Building a minibinder against an exposed strand of a GP-PDE domain

An exposed beta strand poses a particular chemical problem. Its backbone offers hydrogen bonds to a partner strand, but those bonds must compete with water, and the surrounding side chains have to fit too. On this GP-PDE domain-containing protein from Bacillales, the strand carried a histidine and a phenylalanine, with acidic and aliphatic residues nearby.

Target sequence: MRWPLITAHTGCLNTPPNSIPSVLAGLKAGADLIEVDVRATKDGIVILLHDEHVFTTAYGSRRVRDLTFEELKSLAVNEEIILLEDVLPLIRESNRIINLDVKEDSAVGPMIETVEKYNMRDYAIISGCEKERAAYVKENHRLYQVVLNASARLFETCGADYDTFVRETCGHAISASCSGININYRFCREQLLDYAGRRCLPVLVWTVDETHVMEKYLDMGVHSITSNEVLTLMQLRENRRAGR

Starting binder, a 94-residue miniprotein: SELFKELKKLAEELKKKLQEAVKENDEDKFIKAIEEYAEKHLKIAEEANKTGKLDPKVKFSEEIDGNTISYKIVVKKEPDDSVSVIIRVSGDFN

Predicted structure:
């Protein structure tokens, strides 16, 4: 059995999130995938940014998607906002995978355009997609691999009825033609892995930063573990590979 | 020192209001809380600029358990001696 892949969460190893240092830190640590947050400006420039809103005294509250890149740069005075295209060559040269956590529907088109411009389709998976966004991406860009973000609201709504949560989550992934399920580790139990695995749906867990939780999900054989503590997770996996 | 205490009080009030807005799934309330905070912060920064030295950069960044809100606050003194308040923020709405 293969041991889980390791995804470096953006901001890993105490680096600034969505920055070149963050990407380089994950790559240097040996992560198999690098995760970044993706938005697009009004003029279609694809940026790495988690924040949805910027407030300034001059403009009030503005959504990032409603600003041109030039406007956004002028408002984000003391912090560099980097482009997706600045990161893609680093991923390609390292022969790793980028996990594109798309934060809003308006970023999907521009993001995919950028990935295609750099011929990076085979180096990318798309996350940040619950049922509706996942279906949209697969209907319009069928060659892209999308992993379904399992719904926290569905988990809460199902409560003690975990069987329904599993069945509905896998149903959403199948109906949207997703390549897997991307899930908060707190919602992931062995029943999900068994059910999803029998339906050819790998399960990716996030964000696991505690050692004993890392060990649990390494031993359960999930597809991927996303962590800020990439070096610790790498060592735990290496120990398991060596202790066969 | 008294300026810093006032800013910390305002930031704690902002944090509480943003958490309430996210819990209620009320984006309008979220934006209103930011605007009210920014107005008060700007007043304080303008007074500090008039009467003393304004720190060229004041950063305030907080993460809330469960990733429900995030924000960063920057105060900037512009070349024309005016003051700007910049807030980058996200809330986890449905």
């Amino acid at each position: 059995m293969r041991w889980p892949l390791i995804t470096a969460h953006t901001g890993c190893l105490n680096t600034p999130p969505n920055s070149i240092p963050s990407v380089l830190a994950g790559l240097k640590a040996g992560a198999d995938l690098i995760e970044v947050d993706v938005r697009a400006t009004k003029d279609g420039i694809v940026i790495l940014l988690h924040d949805e809103h910027v407030f300034t005294t001059a403009y009030g509250s503005r959504r990032v998607r409603d600003l041109t890149f030039e406007e956004l740069k002028s408002l984000a005075v003391n912090e560099e906002i980097i482009l997706l295209e600045d990161v893609l060559p680093l991923i390609r040269e390292s022969n790793r995978i980028i996990n594109l956590d798309v934060k809003e529907d308006s970023a999907v088109g521009p993001m995919i355009e950028t990935v295609e411009k750099y011929n990076m389709r085979d180096y990318a998976i798309i996350s940040g997609c619950e049922k509706e966004r996942a279906a949209y991406v697969k209907e319009n860009h069928r060659l892209y691999q999308v992993v379904l973000n399992a719904s926290a609201r569905l988990f809460e709504t199902c409560g003690a009825d975990y069987d329904t949560f599993v069945r509905e989550t896998c149903g959403h992934a199948i109906s949207a033609s997703c390549s897997g399920i991307n899930i908060n580790y707190r919602f992931c139990r062995e029943q999900l892995l068994d059910y999803a695995g029998r339906r050819c749906l790998p399960v990716l867990v996030w964000t696991v930063d505690e050692t004993h939780v890392m060990e649990k999900y390494l031993d359960m054989g999930v597809h991927s573990i996303t962590s800020n503590e990439v070096l610790t997770l790498m060592q735990l996996r290496e120990n398991r590979r060596a202790g066969r | 020192s008294e300026l810093f205490k006032e800013l910390k009080k305002l930031a704690e009030e902002l944090k509480k209001k943003l958490q309430e807005a996210v819990k209620e799934n009320d984006e309008d309330k979220f934006i209103k809380a930011i605007e009210e905070y920014a107005e008060k912060h700007l007043k304080i920064a303008e007074e500090a600029n008039k009467t003393g030295k304004l720190d060229p950069k004041v950063k305030f960044s907080e993460e809330i358990d469960g990733n429900t809100i995030s924000y960063k606050i920057v105060v900037k003194k512009e070349p024309d001696d005016s003051v700007s308040v910049i807030i980058r923020v996200s809330g986890d709405f449905n």

The binder's third strand paired with the target from E52 to T57, while its second helix lay over the target's H53 and F55. Each candidate carried one edit to the baseline, the best design up to that point. All structures and effects on binding were computed from a model's view of the interface, and none was measured.

1. I86->L altered a residue in the binder's third strand that packed against the target's T56, L75 and V77. The predicted effect was negative, and the candidate had no reliable pose. Leucine is just as greasy as isoleucine but lacks its beta branch, so shape or strand preference may have mattered.

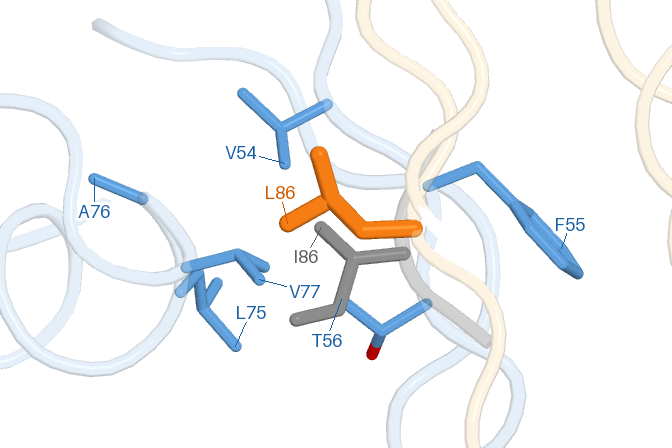
I86->L near the target's T56, L75 and V77, with the old side chain gray, the new one orange and target residues blue. The close-ups each come from a single predicted structure, whose polar contacts are dashed; the description keeps to bonds found in a majority of the models.

2. I34->K put a charge in the second helix, where isoleucine rested on the target's F55. This candidate ranked worse. The model could not place it with confidence, but a flexible, charged lysine was plausibly a poor substitute for a compact hydrophobic partner to the ring.

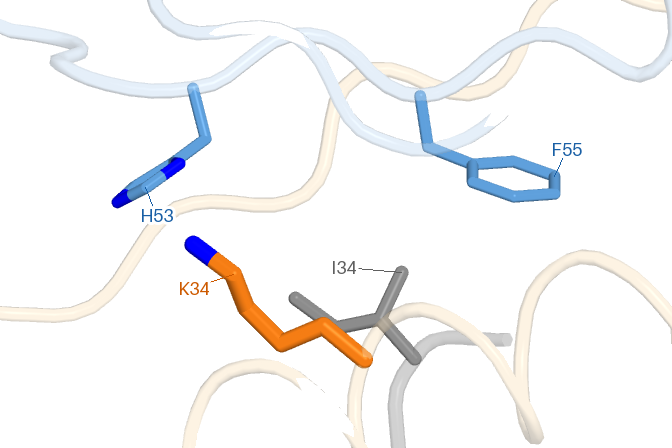
I34->K, laid onto the baseline pose, beside the target's H53 and F55.

3. V89->H changed a third-strand residue that made backbone hydrogen bonds with the target's E52 and H53 and packed on H53. It was predicted to improve binding greatly and became the baseline. Histidine kept those contacts and added a hydrogen bond to the target's S61, although the binder's E27 and I31 lost contacts with H53, and its L42 left T57. A larger, polar ring probably suited this partly polar surface.

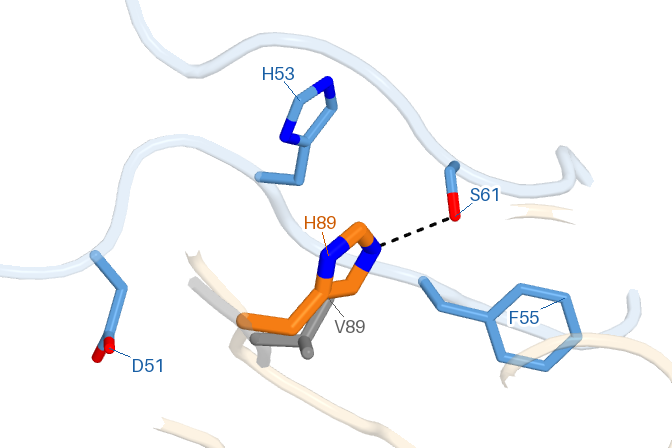
V89->H with the target's D51, H53, F55 and S61.

4. A38->G removed a methyl group that packed on the target's F55 from the second helix. The calculation favored the edit, and it was carried forward. Glycine only grazed F55 and T57, but the binder's L42 returned to T57, its E35 hydrogen-bonded to the backbone of S61, and its D92 formed a salt bridge with R153. Glycine usually costs helix stability, but here the extra room may have let the helix settle against the target.

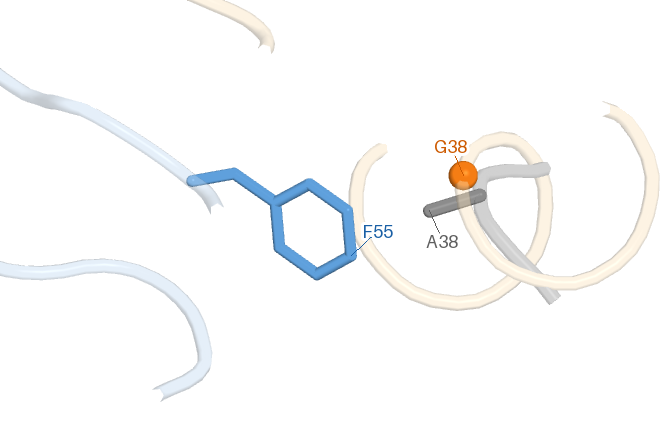
A38->G next to the target's F55.

5. I34->T placed a smaller, polar side chain where isoleucine packed on the target's F55. The predicted effect was strongly negative. Threonine still touched F55, but hydrogen bonds rearranged, with the binder's H89 losing S61 and its S90 losing the backbone of E52. Together with the lysine result, this suggested that the position needed a substantial nonpolar surface.

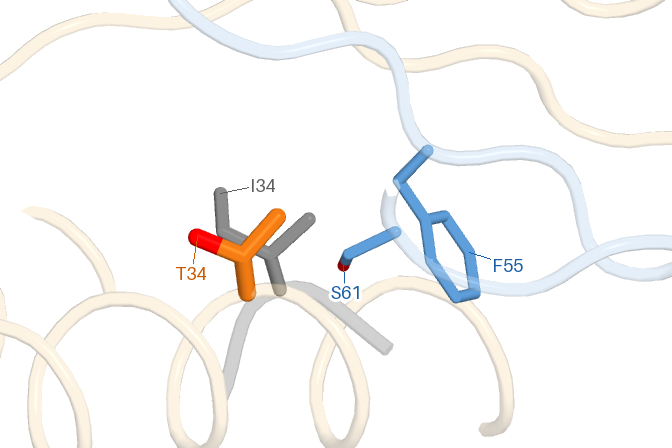
I34->T with the target's F55 and S61.

6. I86->S shortened a strand residue that, in this baseline, only brushed the target's V54, F55, T56 and L75. The candidate ranked far worse and yielded no dependable pose. Such light contacts hardly explained the result. Since leucine had also been disfavored, isoleucine's branched shape may have supported the pairing strand itself.

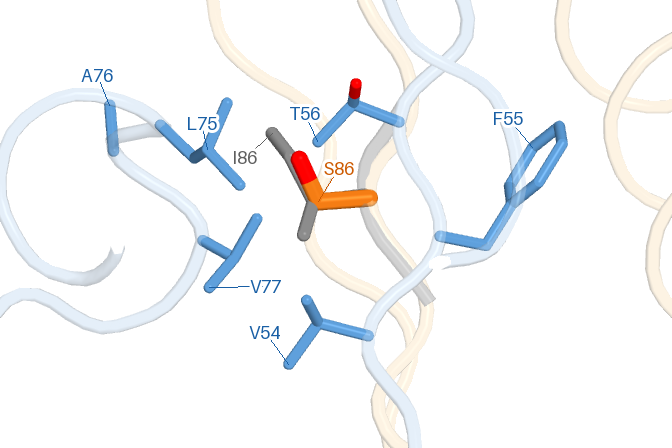
I86->S near the target's V54, F55, T56 and L75.

7. S84->Q lengthened a third-strand residue that had no consistent contact with the target. The edit was predicted to be beneficial and joined the baseline. Glutamine reached the target's A58, and the binder's neighboring V85 gained hydrogen bonds to T57, which probably secured this end of the strand pair. The binder's E35 switched from the backbone of S61 to its side chain. The H89 bond to S61 and the D92 salt bridge disappeared, so neither seemed essential.

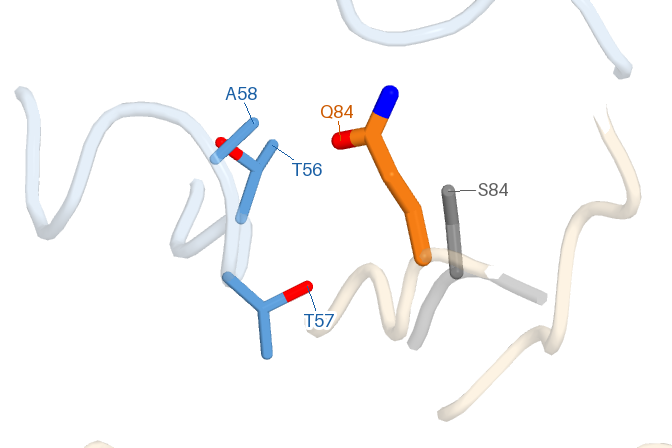
S84->Q beside the target's T56, T57 and A58.

8. H89->G stripped the side chain from a residue that packed on the target's H53 and paired with the backbone of E52 and H53. The calculation strongly disfavored it. The backbone bonds survived, but the packing was gone, and new contacts to H53 from the binder's E27 and F30 did not compensate. The histidine ring likely mattered in its own right, and glycine may also have loosened the strand.

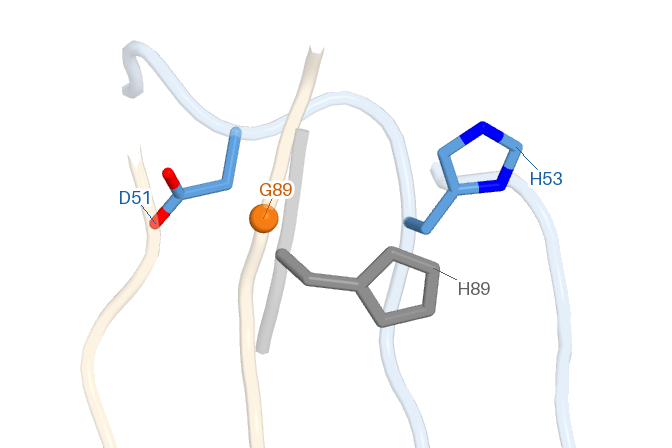
H89->G with the target's D51 and H53.

9. E39->Q removed a charge from the second helix, at a position in only glancing contact with the target's F55 and T57. It was predicted to be neutral, and the baseline stood. Glutamine remained just as peripheral, so the charge apparently contributed little.

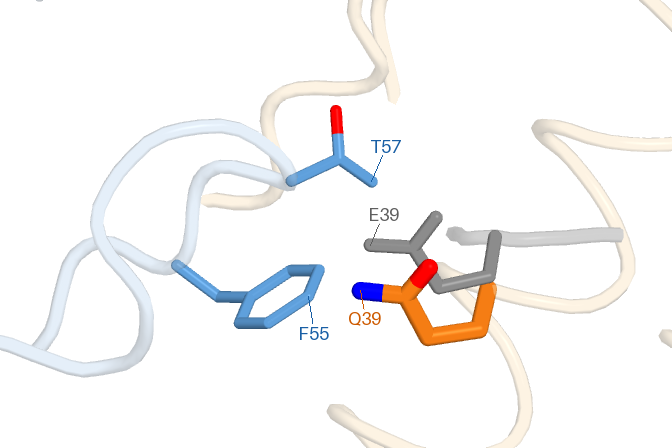
E39->Q near the target's F55 and T57.

10. S70->P introduced proline into the binder's second strand, where serine lightly touched the target's H50 and D51. This was predicted to impair binding severely, and no trustworthy pose emerged. Proline has no backbone NH and restricts the chain's geometry, so it may have distorted the sheet that supported the pairing strand.

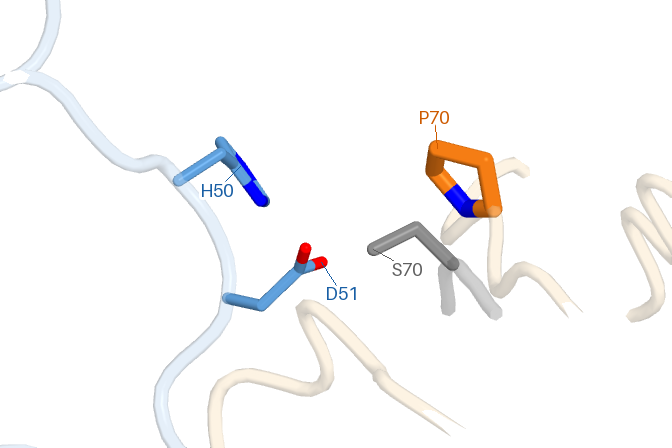
S70->P, laid onto the baseline pose, near the target's H50 and D51.

11. E27->N neutralized a second-helix glutamate that sat close to a like charge, the target's E52. The candidate ranked worse. Asparagine made only faint contact with the target's H53, and the contacts did not explain the loss. Its shorter reach or weaker helix preference may have outweighed any relief of repulsion.

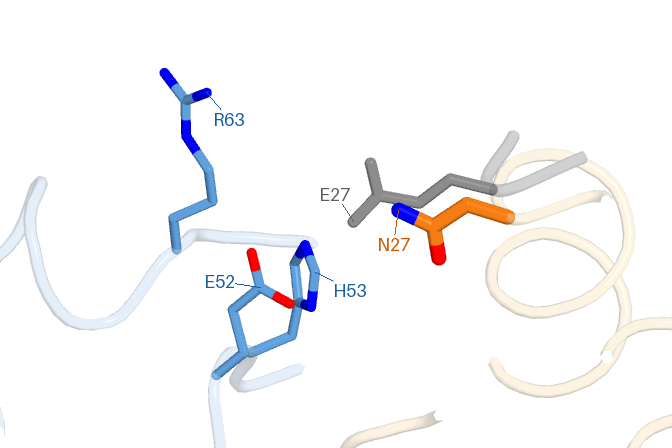
E27->N with the target's E52, H53 and R63.

12. K72->R swapped one positive residue for another in the second strand, where lysine packed on the target's E79 and formed a salt bridge with it. The ranking was essentially unchanged, and lysine stayed. Arginine scarcely reached E79, which suggested that the bridge carried little weight.

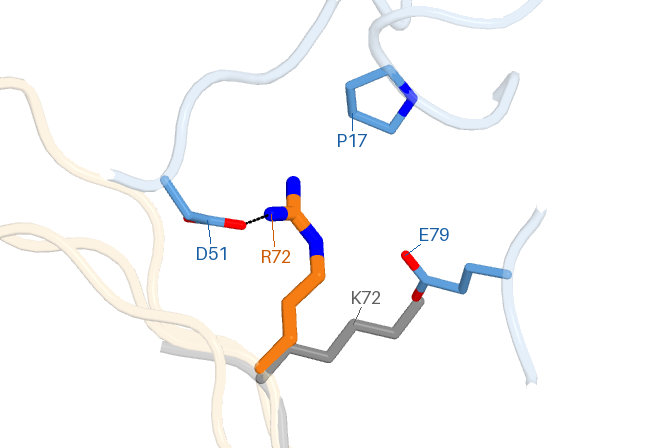
K72->R near the target's P17, D51 and E79.

13. S90->K replaced a third-strand serine that hydrogen-bonded to the backbone of the target's H50 and E52. The predicted effect was negative. Lysine packed on E52 without making those bonds, and farther along the strand the binder's Q84 lost A58 and its V85 lost backbone pairing with T57. A small hydroxyl seemed to fit here better than a long cation, despite the acidic surroundings.

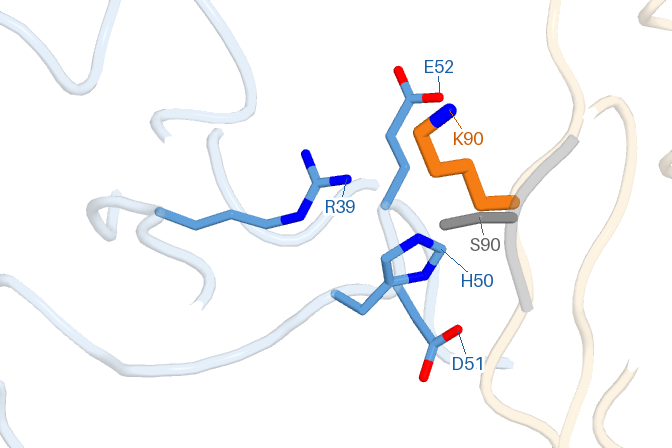
S90->K with the target's R39, H50, D51 and E52.

14. E35->L made a second-helix position purely hydrophobic, where glutamate packed on the target's F55 and hydrogen-bonded to S61. It was predicted to be strongly deleterious. The pose was too uncertain to read, but leucine could not have made the hydrogen bond, and its branch may have fitted poorly beside the ring.

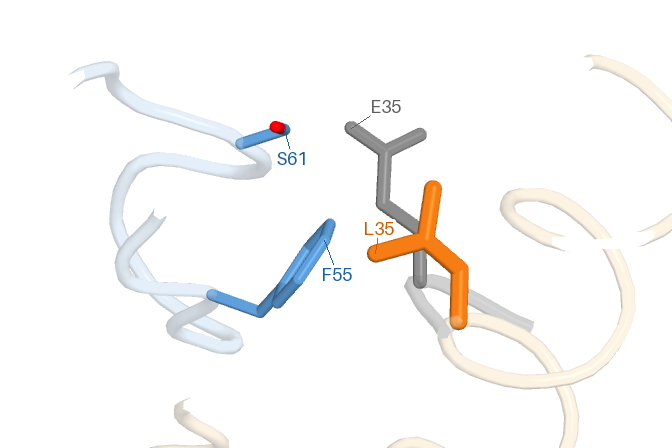
E35->L beside the target's F55 and S61.

15. E35->M tried an unbranched nonpolar chain in place of the same glutamate, with its contacts to the target's F55 and S61. This ranked worse than the baseline, though less drastically than leucine. Methionine kept the F55 packing, and the binder's H89 took over bonding to S61, but its Q84 lost A58 and its V85 lost a hydrogen bond to T57. The position appeared to prefer a flexible chain with a polar tip.

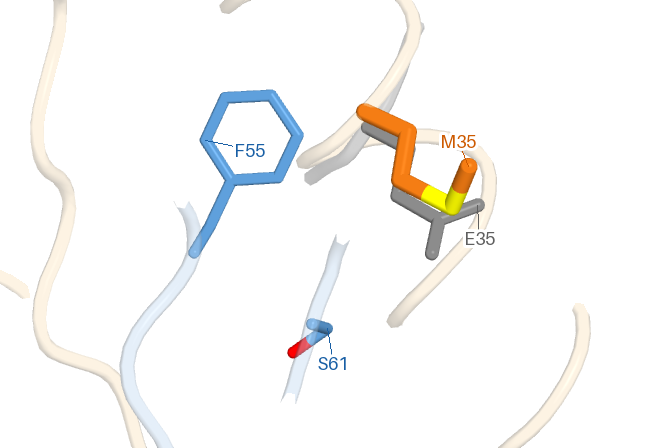
E35->M beside the target's F55 and S61.

16. R88->M removed the charge from a third-strand residue that packed on the target's D51 and formed salt bridges with D51 and E79. The calculation favored the candidate, which became the baseline. Methionine retained the D51 packing and also reached the target's L49 and V54, while the binder's N94 lost a hydrogen bond to R153. Covering that nonpolar patch was probably worth more than salt bridges that had to compete with water.

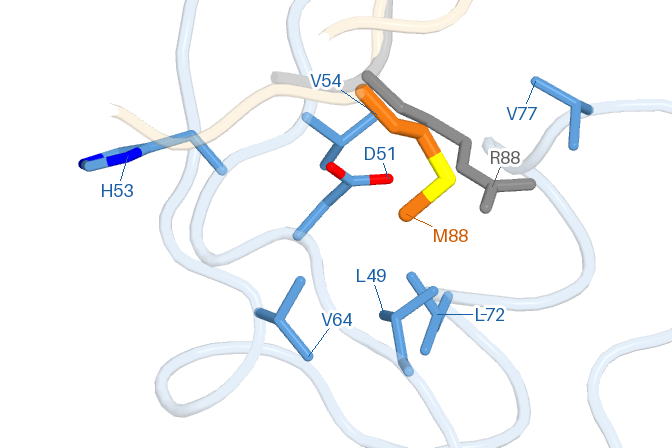
R88->M among the target's L49, D51, H53 and V54.

17. E39->D shortened the glutamate that skimmed the target's F55 and T57. The predicted effect was negligible, and the edit was not kept. Aspartate stayed at the fringe, as glutamine had. The binder's K72 lost its contacts with the target's E79, another hint that this salt bridge was dispensable.

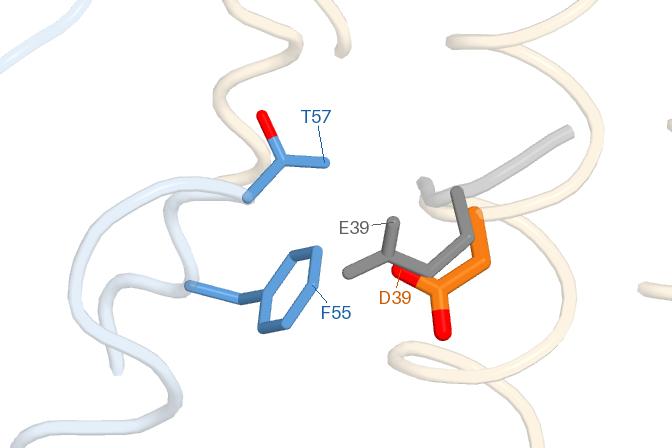
E39->D near the target's F55 and T57.

18. F93->H made a loop residue near the binder's C terminus more polar, at a position with no persistent target contact. The candidate ranked far worse. Histidine just touched the target's H50, and the whole pose shifted: the binder's S70 left H50 and D51 for P17, and its K72 left E79 for the backbone of E80. Phenylalanine may have helped to organize the binder's own structure, though the contacts did not establish this.

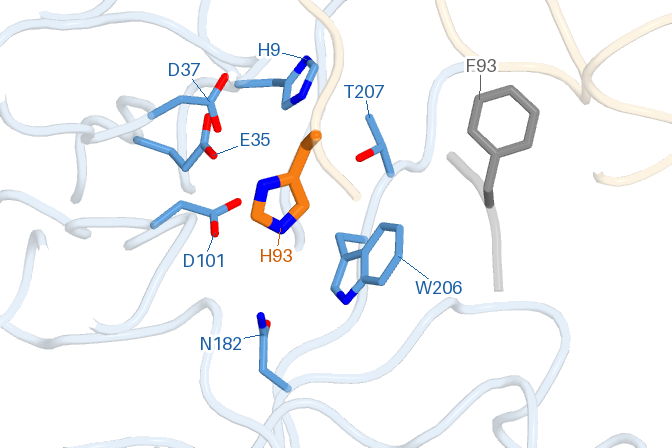
F93->H, with the old binder laid onto the new pose, near the target's H9, D37 and W206.

The best design overall was candidate 16, which combined A38->G/S84->Q/R88->M/V89->H. It ranked far better than the starting binder, and its interface was predicted with confidence.

Final sequence: SELFKELKKLAEELKKKLQEAVKENDEDKFIKAIEEYGEKHLKIAEEANKTGKLDPKVKFSEEIDGNTISYKIVVKKEPDDSVQVIIMHSGDFN

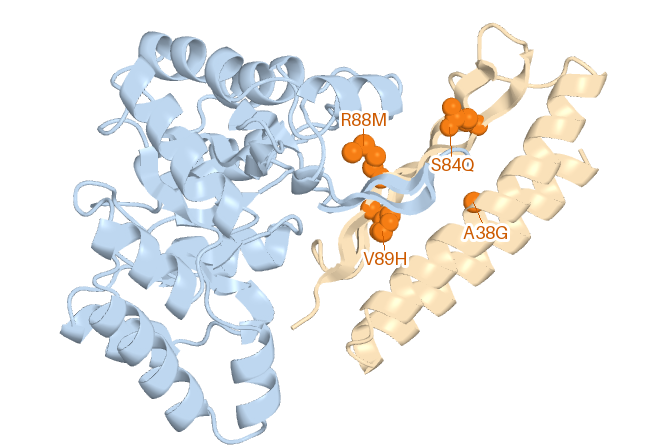
The final complex, with the target pale blue, the binder pale orange and the side chains that differ from the start shown as orange spheres.

For this target, the predictions favored a binder strand paired with the backbone from E52 to T57, through binder positions 85, 87 and 89. Along that strand they preferred glutamine at 84 to reach the target's A58, isoleucine at 86 by T56, methionine at 88 for the L49 and V54 patch, histidine at 89 against H53, and a small hydroxyl at 90 for the backbone of H50 and E52. Around the target's F55, they favored a bulky hydrophobic residue at binder position 34, a glutamate at 35 that could also bond to S61, and the room left by glycine at 38.

Binder position 39 tolerated both edits tried, and the salt bridge from position 72 seemed optional. The calculations argued against polar residues at 34, nonpolar ones at 35, proline in the supporting strand, and replacing the binder's F93 with histidine. They also gave little support to matching charges by rule: neither asparagine at 27 nor lysine at 90 was predicted to help near the target's E52, and methionine was favored over arginine beside its D51.